Mutating a minibinder against large ribosomal subunit protein uL23

The target is large ribosomal subunit protein uL23: MNRDIIIAPLISEKSMNNAGLGKFTFKVSKKADKKQIKKEIEERFKVDVLSVATTIIKGKKRRFGAKRIEVALPSFKKAIVKLKPGQKIDLFDASQDQSQTR

The starting binder is: DYYYYDEATYVPFNINIKGKTFKTLVLKYFAKGAKYVPYEVYVKLKNGKLYRRVYIPKKPKSEKEFRRIGRKLARKAVKEILNQ

Folding the sequences together gives this model.
Amino acid sequence: MNRDIIIAPLISEKSMNNAGLGKFTFKVSKKADKKQIKKEIEERFKVDVLSVATTIIKGKKRRFGAKRIEVALPSFKKAIVKLKPGQKIDLFDASQDQSQTR
Amino acid sequence: DYYYYDEATYVPFNINIKGKTFKTLVLKYFAKGAKYVPYEVYVKLKNGKLYRRVYIPKKPKSEKEFRRIGRKLARKAVKEILNQ
Repeated sequence: MNRDIIIAPLISEKSMNNAGLGKFTFKVSKKADKKQIKKEIEERFKVDVLSVATTIIKGKKRRFGAKRIEVALPSFKKAIVKLKPGQKIDLFDASQDQSQTR
Repeated sequence: DYYYYDEATYVPFNINIKGKTFKTLVLKYFAKGAKYVPYEVYVKLKNGKLYRRVYIPKKPKSEKEFRRIGRKLARKAVKEILNQ
């Protein structure tokens, strides 16, 4: 039901640095509130979320490749979640994708 | 002015080339009505930096095809790093 709350992880040098501080960044539905984001993250990644910060990011047009394809990027809500100490979300861990232990 | 994407798919791949393993992440957004769908490929470098490329292959017909195309693009991005 709530799987469309989390659109995608937000990947940047800044967001990757924040991950080392226990803060993880996602693009979420603009309609999602902090409670919905907390619940969805906890259920999907099996973690405990201590806090959620959100900000609206306006979309803009981007060109891909040789500037022949212009795509308007959507507006989205940026969510930064702080996890319980010792917990993390590793989006690059392919072993989770291969192991169905969780 | 804006497309609104409600959904995206992402998948990590470990790419092994010449005995080295690279951690990668491939993202694809749902693009309503688009003939082409951009793939964002990230390769995690040893120094903590990211190598990022955007590719525009033909729209995948299934999740299995998405994973196959994604792995090929992740491998291509790693080869670009190795040929620098």

All structures and outcomes here are a model's predictions, plausible but never measured.

What does Y42L+R67Y do to the starting binder, whose Y42 rests on target I11 and F92 while its R67 grazes target D97? Predicted binding is reduced, so the starting binder remains the parent, the best design so far. The variant cannot be placed reliably; losing the ring at position 42 may matter, but neither mutation is tested alone.

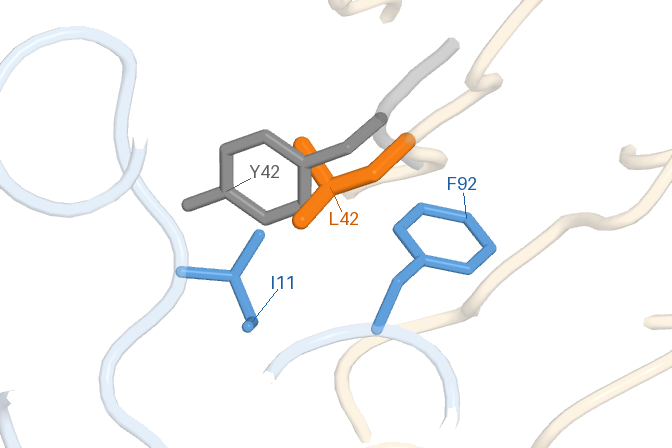
Y42L is shown with the old side chain gray, the new one orange, and target I11 and F92 blue. In every panel, a dashed line is a polar contact in that particular model; the discussion ignores those that don't recur across predictions.

Binder Y4, in a loop, lies against target K30, so how does Y4W fare? It is predicted to be harmless but no real help, and the parent stays. The tryptophan finds no lasting contact, which suggests its extra surface goes unused.

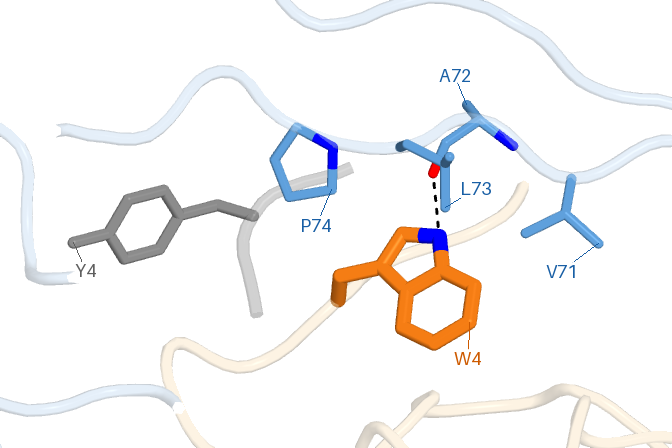
Y4W is overlaid near target V71, A72, L73 and P74.

What follows from L25P+K49G, when binder L25 sits on target L91 and F92 and binder K49 has no stable partner? Computed binding goes down sharply, and the pair is dropped. No dependable pose emerges. Both sit in strands, which proline and glycine tend to destabilize, so either could be responsible.

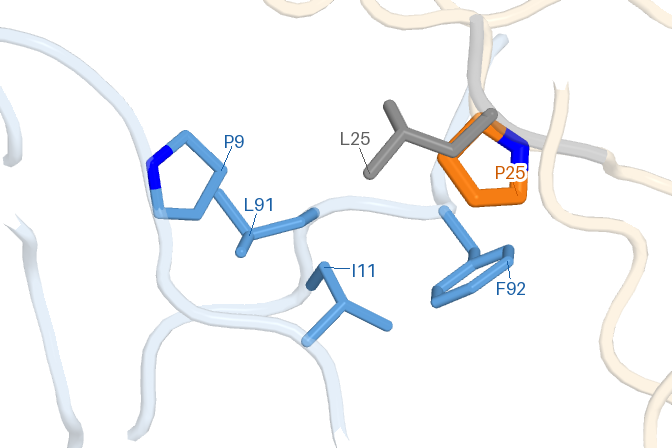
L25P is overlaid beside target P9, I11, L91 and F92.

In the binder's first strand, Y10 leans on target P9; what is the effect of Y10W? Predicted binding is improved, and this variant becomes the parent. W10 covers target A8 and P9 and makes a backbone hydrogen bond with target S99, probably benefiting from its broader ring. Binder A8 gains a backbone bond to target I7, though binder Y36 leaves target I69.

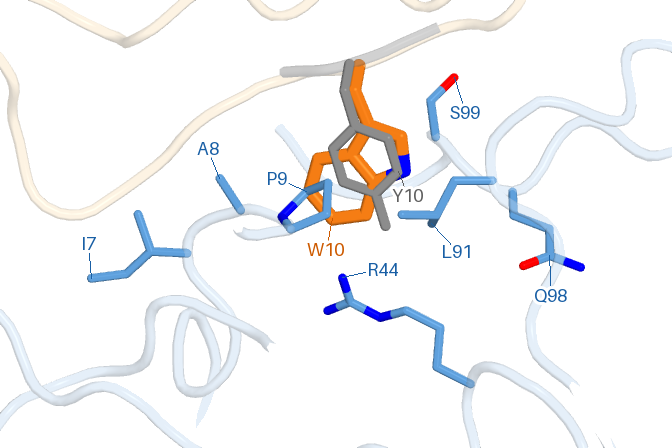
Y10W appears with target A8, P9, R44 and S99.

Binder L50, in the fourth strand, now touches target I11 and S12, so what does L50H bring? The variant is far inferior by the score and is discarded. Its placement is uncertain, but a polar ring plausibly suits this partly greasy patch less than leucine does.

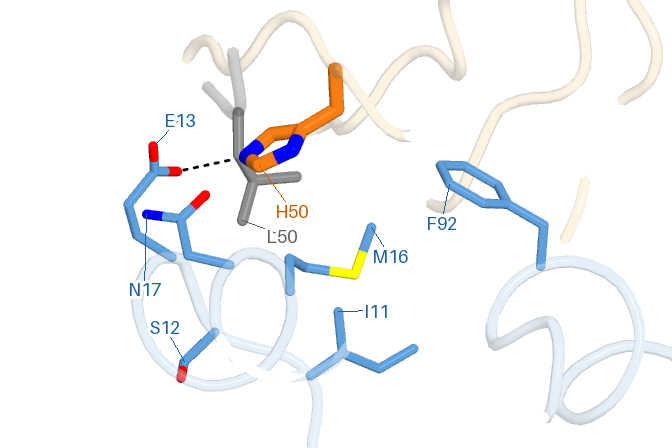
L50H is drawn with target I11, S12, E13 and M16.

How does K44R compare, given that binder K44 in the third strand lies on target F92? Predicted binding is essentially unchanged, and lysine stays. Arginine reaches target M16 as well as F92, but the two long, positive side chains seem to do much the same job.

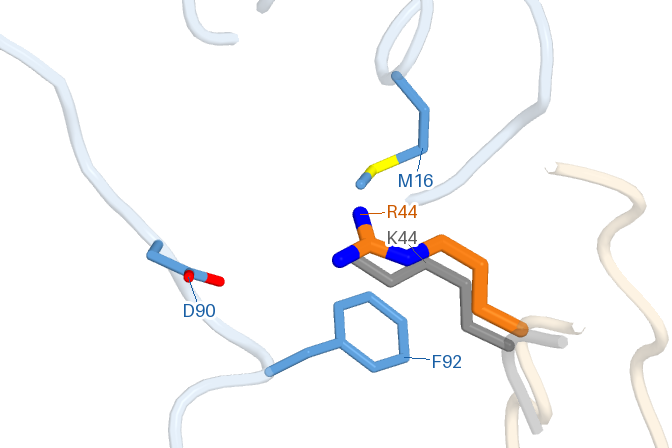
K44R is seen beside target M16, D90 and F92.

What happens with D6E+P12D, where binder D6 brushes target D4 and I7 and binder P12 nestles against target F92, D93 and A94? This step is predicted to be very harmful and is not kept. There is no trustworthy pose. An aspartate near target D93 could be repelled, although D6E may share the blame.

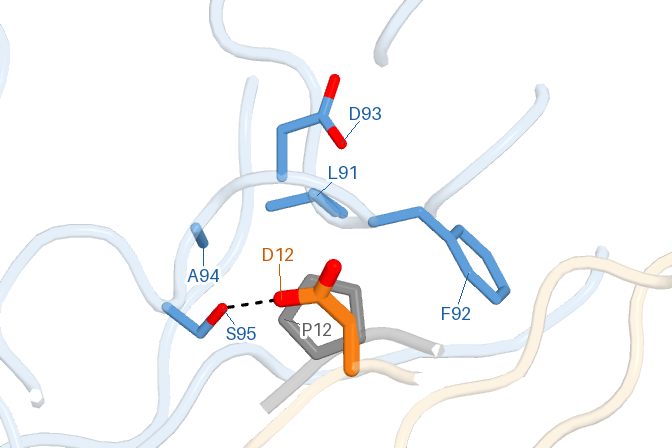
P12D is shown with target F92, D93 and A94.

Binder A8 shares a backbone hydrogen bond with target I7, and binder Y29 hydrogen-bonds to target K27; what comes of A8G+Y29K? Computed binding goes down, so the parent stands. G8 keeps the backbone bond, K29 loses contact, and the binder shifts, its D6 forming a salt bridge with target K27. Glycine's flexibility or the missing tyrosine might explain the decline.

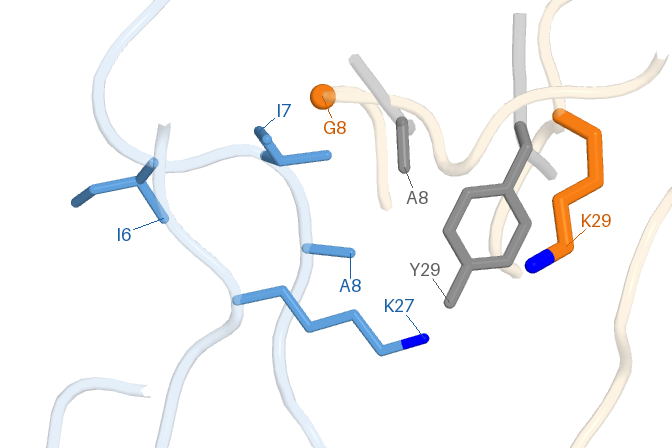
A8G+Y29K appears with target I6, I7, A8 and K27.

What about Y4L+F30Q+V54A, when binder Y4 skims target A72, binder F30 has no regular contact, and binder V54 meets target F64? Predicted binding is greatly reduced, and none is retained. The binder has no convincing placement. Alanine may cover target F64 poorly, but the three effects cannot be separated.

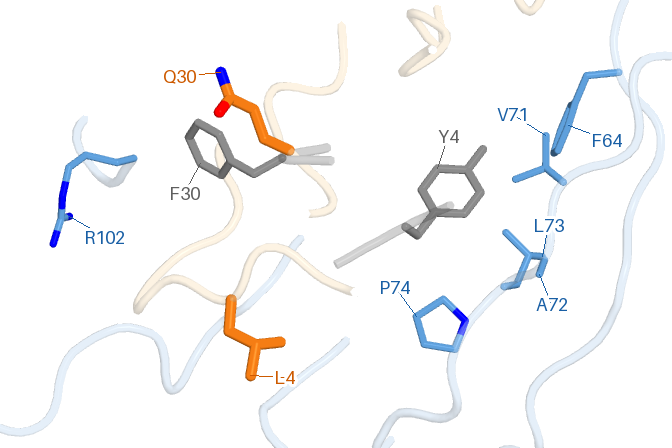
Y4L+F30Q is overlaid near target F64, V71, A72 and P74.

How does Y4E fare at binder Y4's light contact with target A72? It is inferior by the score, so tyrosine remains. E4 still only grazes A72, but the binder shifts: despite a new salt bridge from its K23 to target D93, its W10 leaves target A8 and its P12 leaves target F92. The cost may lie in these distant losses.

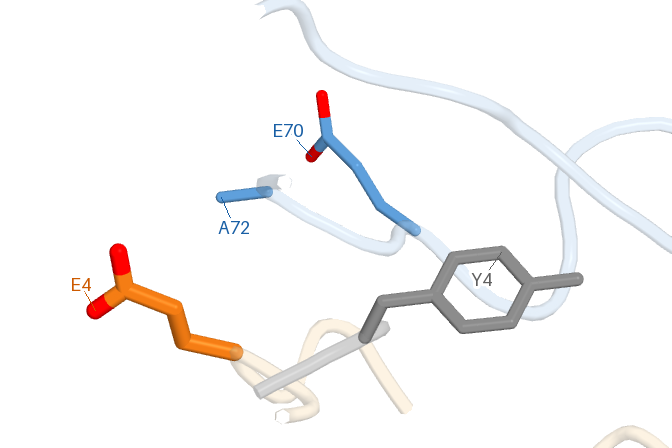
Y4E is overlaid beside target E70 and A72.

In the first strand, binder V11 and F13 lightly touch target S99 and A94 respectively; where does V11N+F13W lead? Computed binding goes down steeply, and the parent is unchanged. No clear pose is found, and such faint contacts do not explain the drop. Either mutation might disturb the binder's own fold.

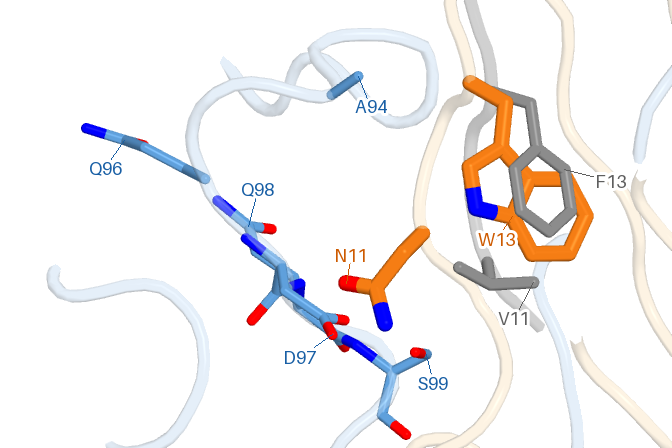
V11N+F13W is overlaid near target A94, Q96, D97 and S99.

Binder W10 covers target A8 and P9 and bonds to target S99, so what does W10Q do? It is predicted to be harmful and is set aside. Glutamine only brushes target A8, P9, I11 and S95 in a shifted pose, presumably because a slim polar chain cannot replace a broad ring.

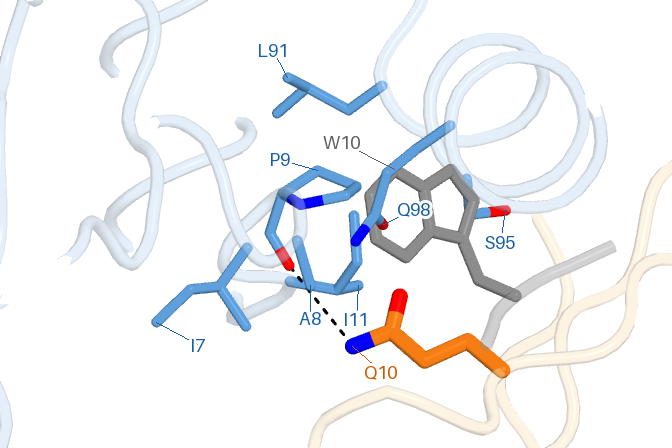
W10Q is drawn with target A8, P9, I11 and S95.

What is the result of L27I, where binder L27 in the second strand rests on target P9? It is superior by the score and becomes the parent. I27 keeps that contact, while binder L50 gains a backbone hydrogen bond with target E13 and binder A8 loses its bond to target I7. The local contacts offer no explanation; isoleucine's preference for strands may contribute.

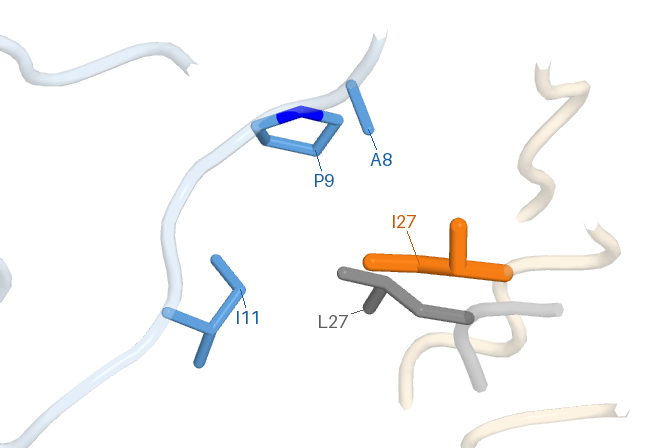
L27I appears beside target A8, P9 and I11.

Neither binder K28, in the second strand, nor binder P38, in the third, touches the target consistently, so how does K28A+P38I turn out? The step is predicted to be helpful, and both mutations are kept. A28 still has no partner, but I38 meets target F64 and V71. The binder shifts, its Y3 and Y5 forming backbone hydrogen bonds with target A72 and its Y4 resting there. The added nonpolar contact and backbone pairing probably help, though neither mutation is isolated.

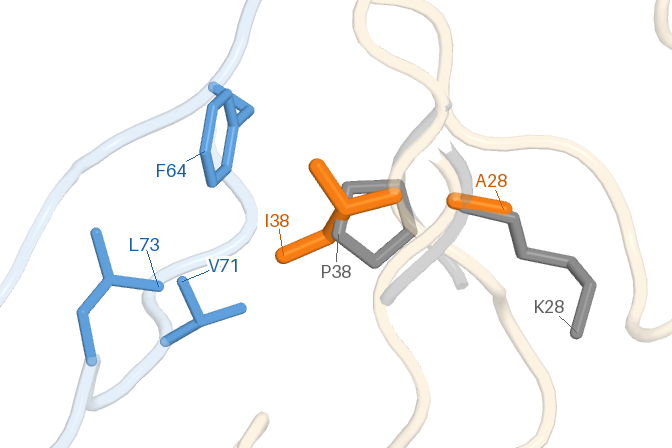
K28A+P38I is overlaid with target F64, V71 and L73.

What does D1S+L50I+I56V bring, when binder D1 grazes target E70, binder L50 lies on target S12 and M16, and binder I56 lies on target F64 and I69? Computed binding goes up, giving a new parent. S1 hydrogen-bonds to target E70, I50 covers target I11, E13 and M16 while keeping the backbone bond, and V56 retains both partners. Binder Y3 also gains a backbone bond to target E70. Removing a negative charge beside that glutamate may help, as may the fit of I50, but the credit cannot be divided.

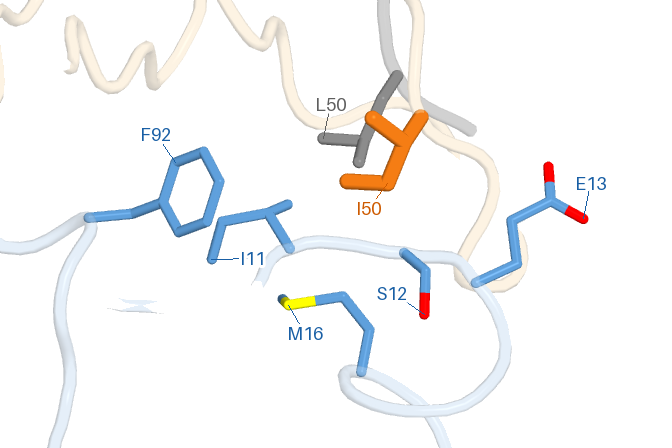
L50I is shown with target I11, S12, E13 and M16.

Binder L25 now sits among target I11, L91 and F92; how does L25F compare? Predicted binding is greatly reduced, and leucine stays. F25 keeps these partners and adds target P9, but binder Y3, Y4 and Y5 lose contacts with target E70, A72 and V71 respectively. The bulkier ring may pry the binder from its fit elsewhere.

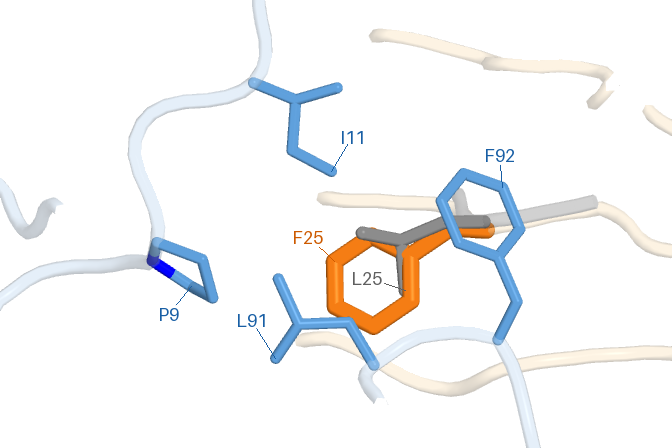
L25F is seen among target P9, I11, L91 and F92.

With binder W10 now spanning target I6, A8, P9 and R44, what happens with W10Y? The variant is inferior by the score and is not kept. Tyrosine covers only target A8 and P9, which suggests that its smaller ring cannot span the whole patch.

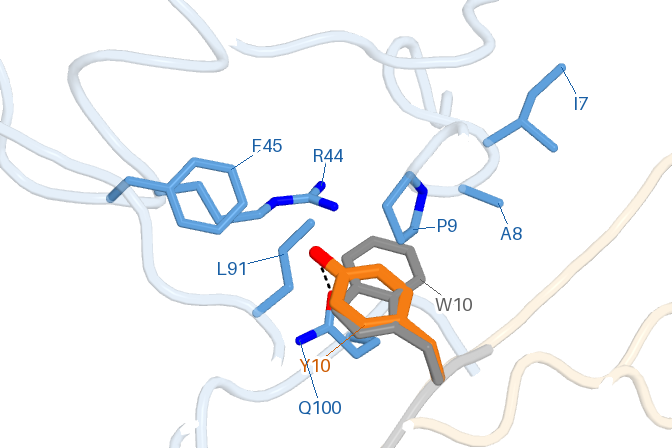
W10Y is drawn with target A8, P9 and R44.

How does W10D fare at the same position, where tryptophan meets target I6, A8, P9 and R44? It is predicted to be very harmful, so the parent stands. The binder adopts a different pose, with D10 in a salt bridge to target R62. A short, charged side chain apparently cannot hold the largely nonpolar patch.

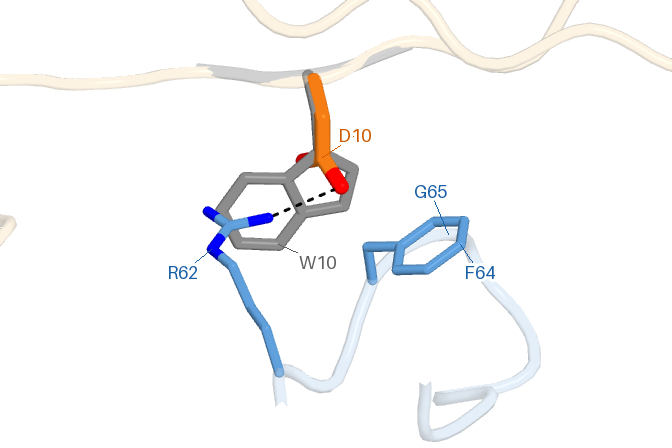
W10D is overlaid near target R62, F64 and G65.

The best design overall carries D1S+Y10W+L27I+K28A+P38I+L50I+I56V, and its predicted binding is far better than the starting binder's: SYYYYDEATWVPFNINIKGKTFKTLVIAYFAKGAKYVIYEVYVKLKNGKIYRRVYVPKKPKSEKEFRRIGRKLARKAVKEILNQ

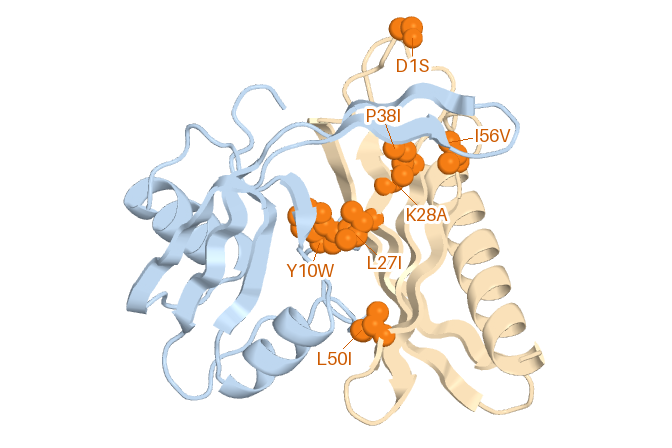
The final complex shows the target in pale blue and the binder in pale orange, with mutated side chains as orange spheres.

The predictions favor a binder that lays nonpolar strand side chains across this target. Position 10 does best with tryptophan, over target I6, A8, P9 and R44, with binder I27 also on target P9. Around target I11, M16 and F92, the favored design uses binder P12, a medium aliphatic L25, an aromatic Y42, a long lysine or arginine at 44, and an aliphatic residue at 50. Branched binder I38, V54 and V56 cover target F64, while the binder's first few residues pair with the backbone of target E70 and A72, with a neutral serine at position 1. Several of these preferences rest only on combined mutations.

The predictions argue against smaller or polar residues at binder position 10, phenylalanine at 25, histidine at 50 and glutamate at 4. Less certainly, they also disfavor aspartate at 12 and new prolines or glycines in the strands.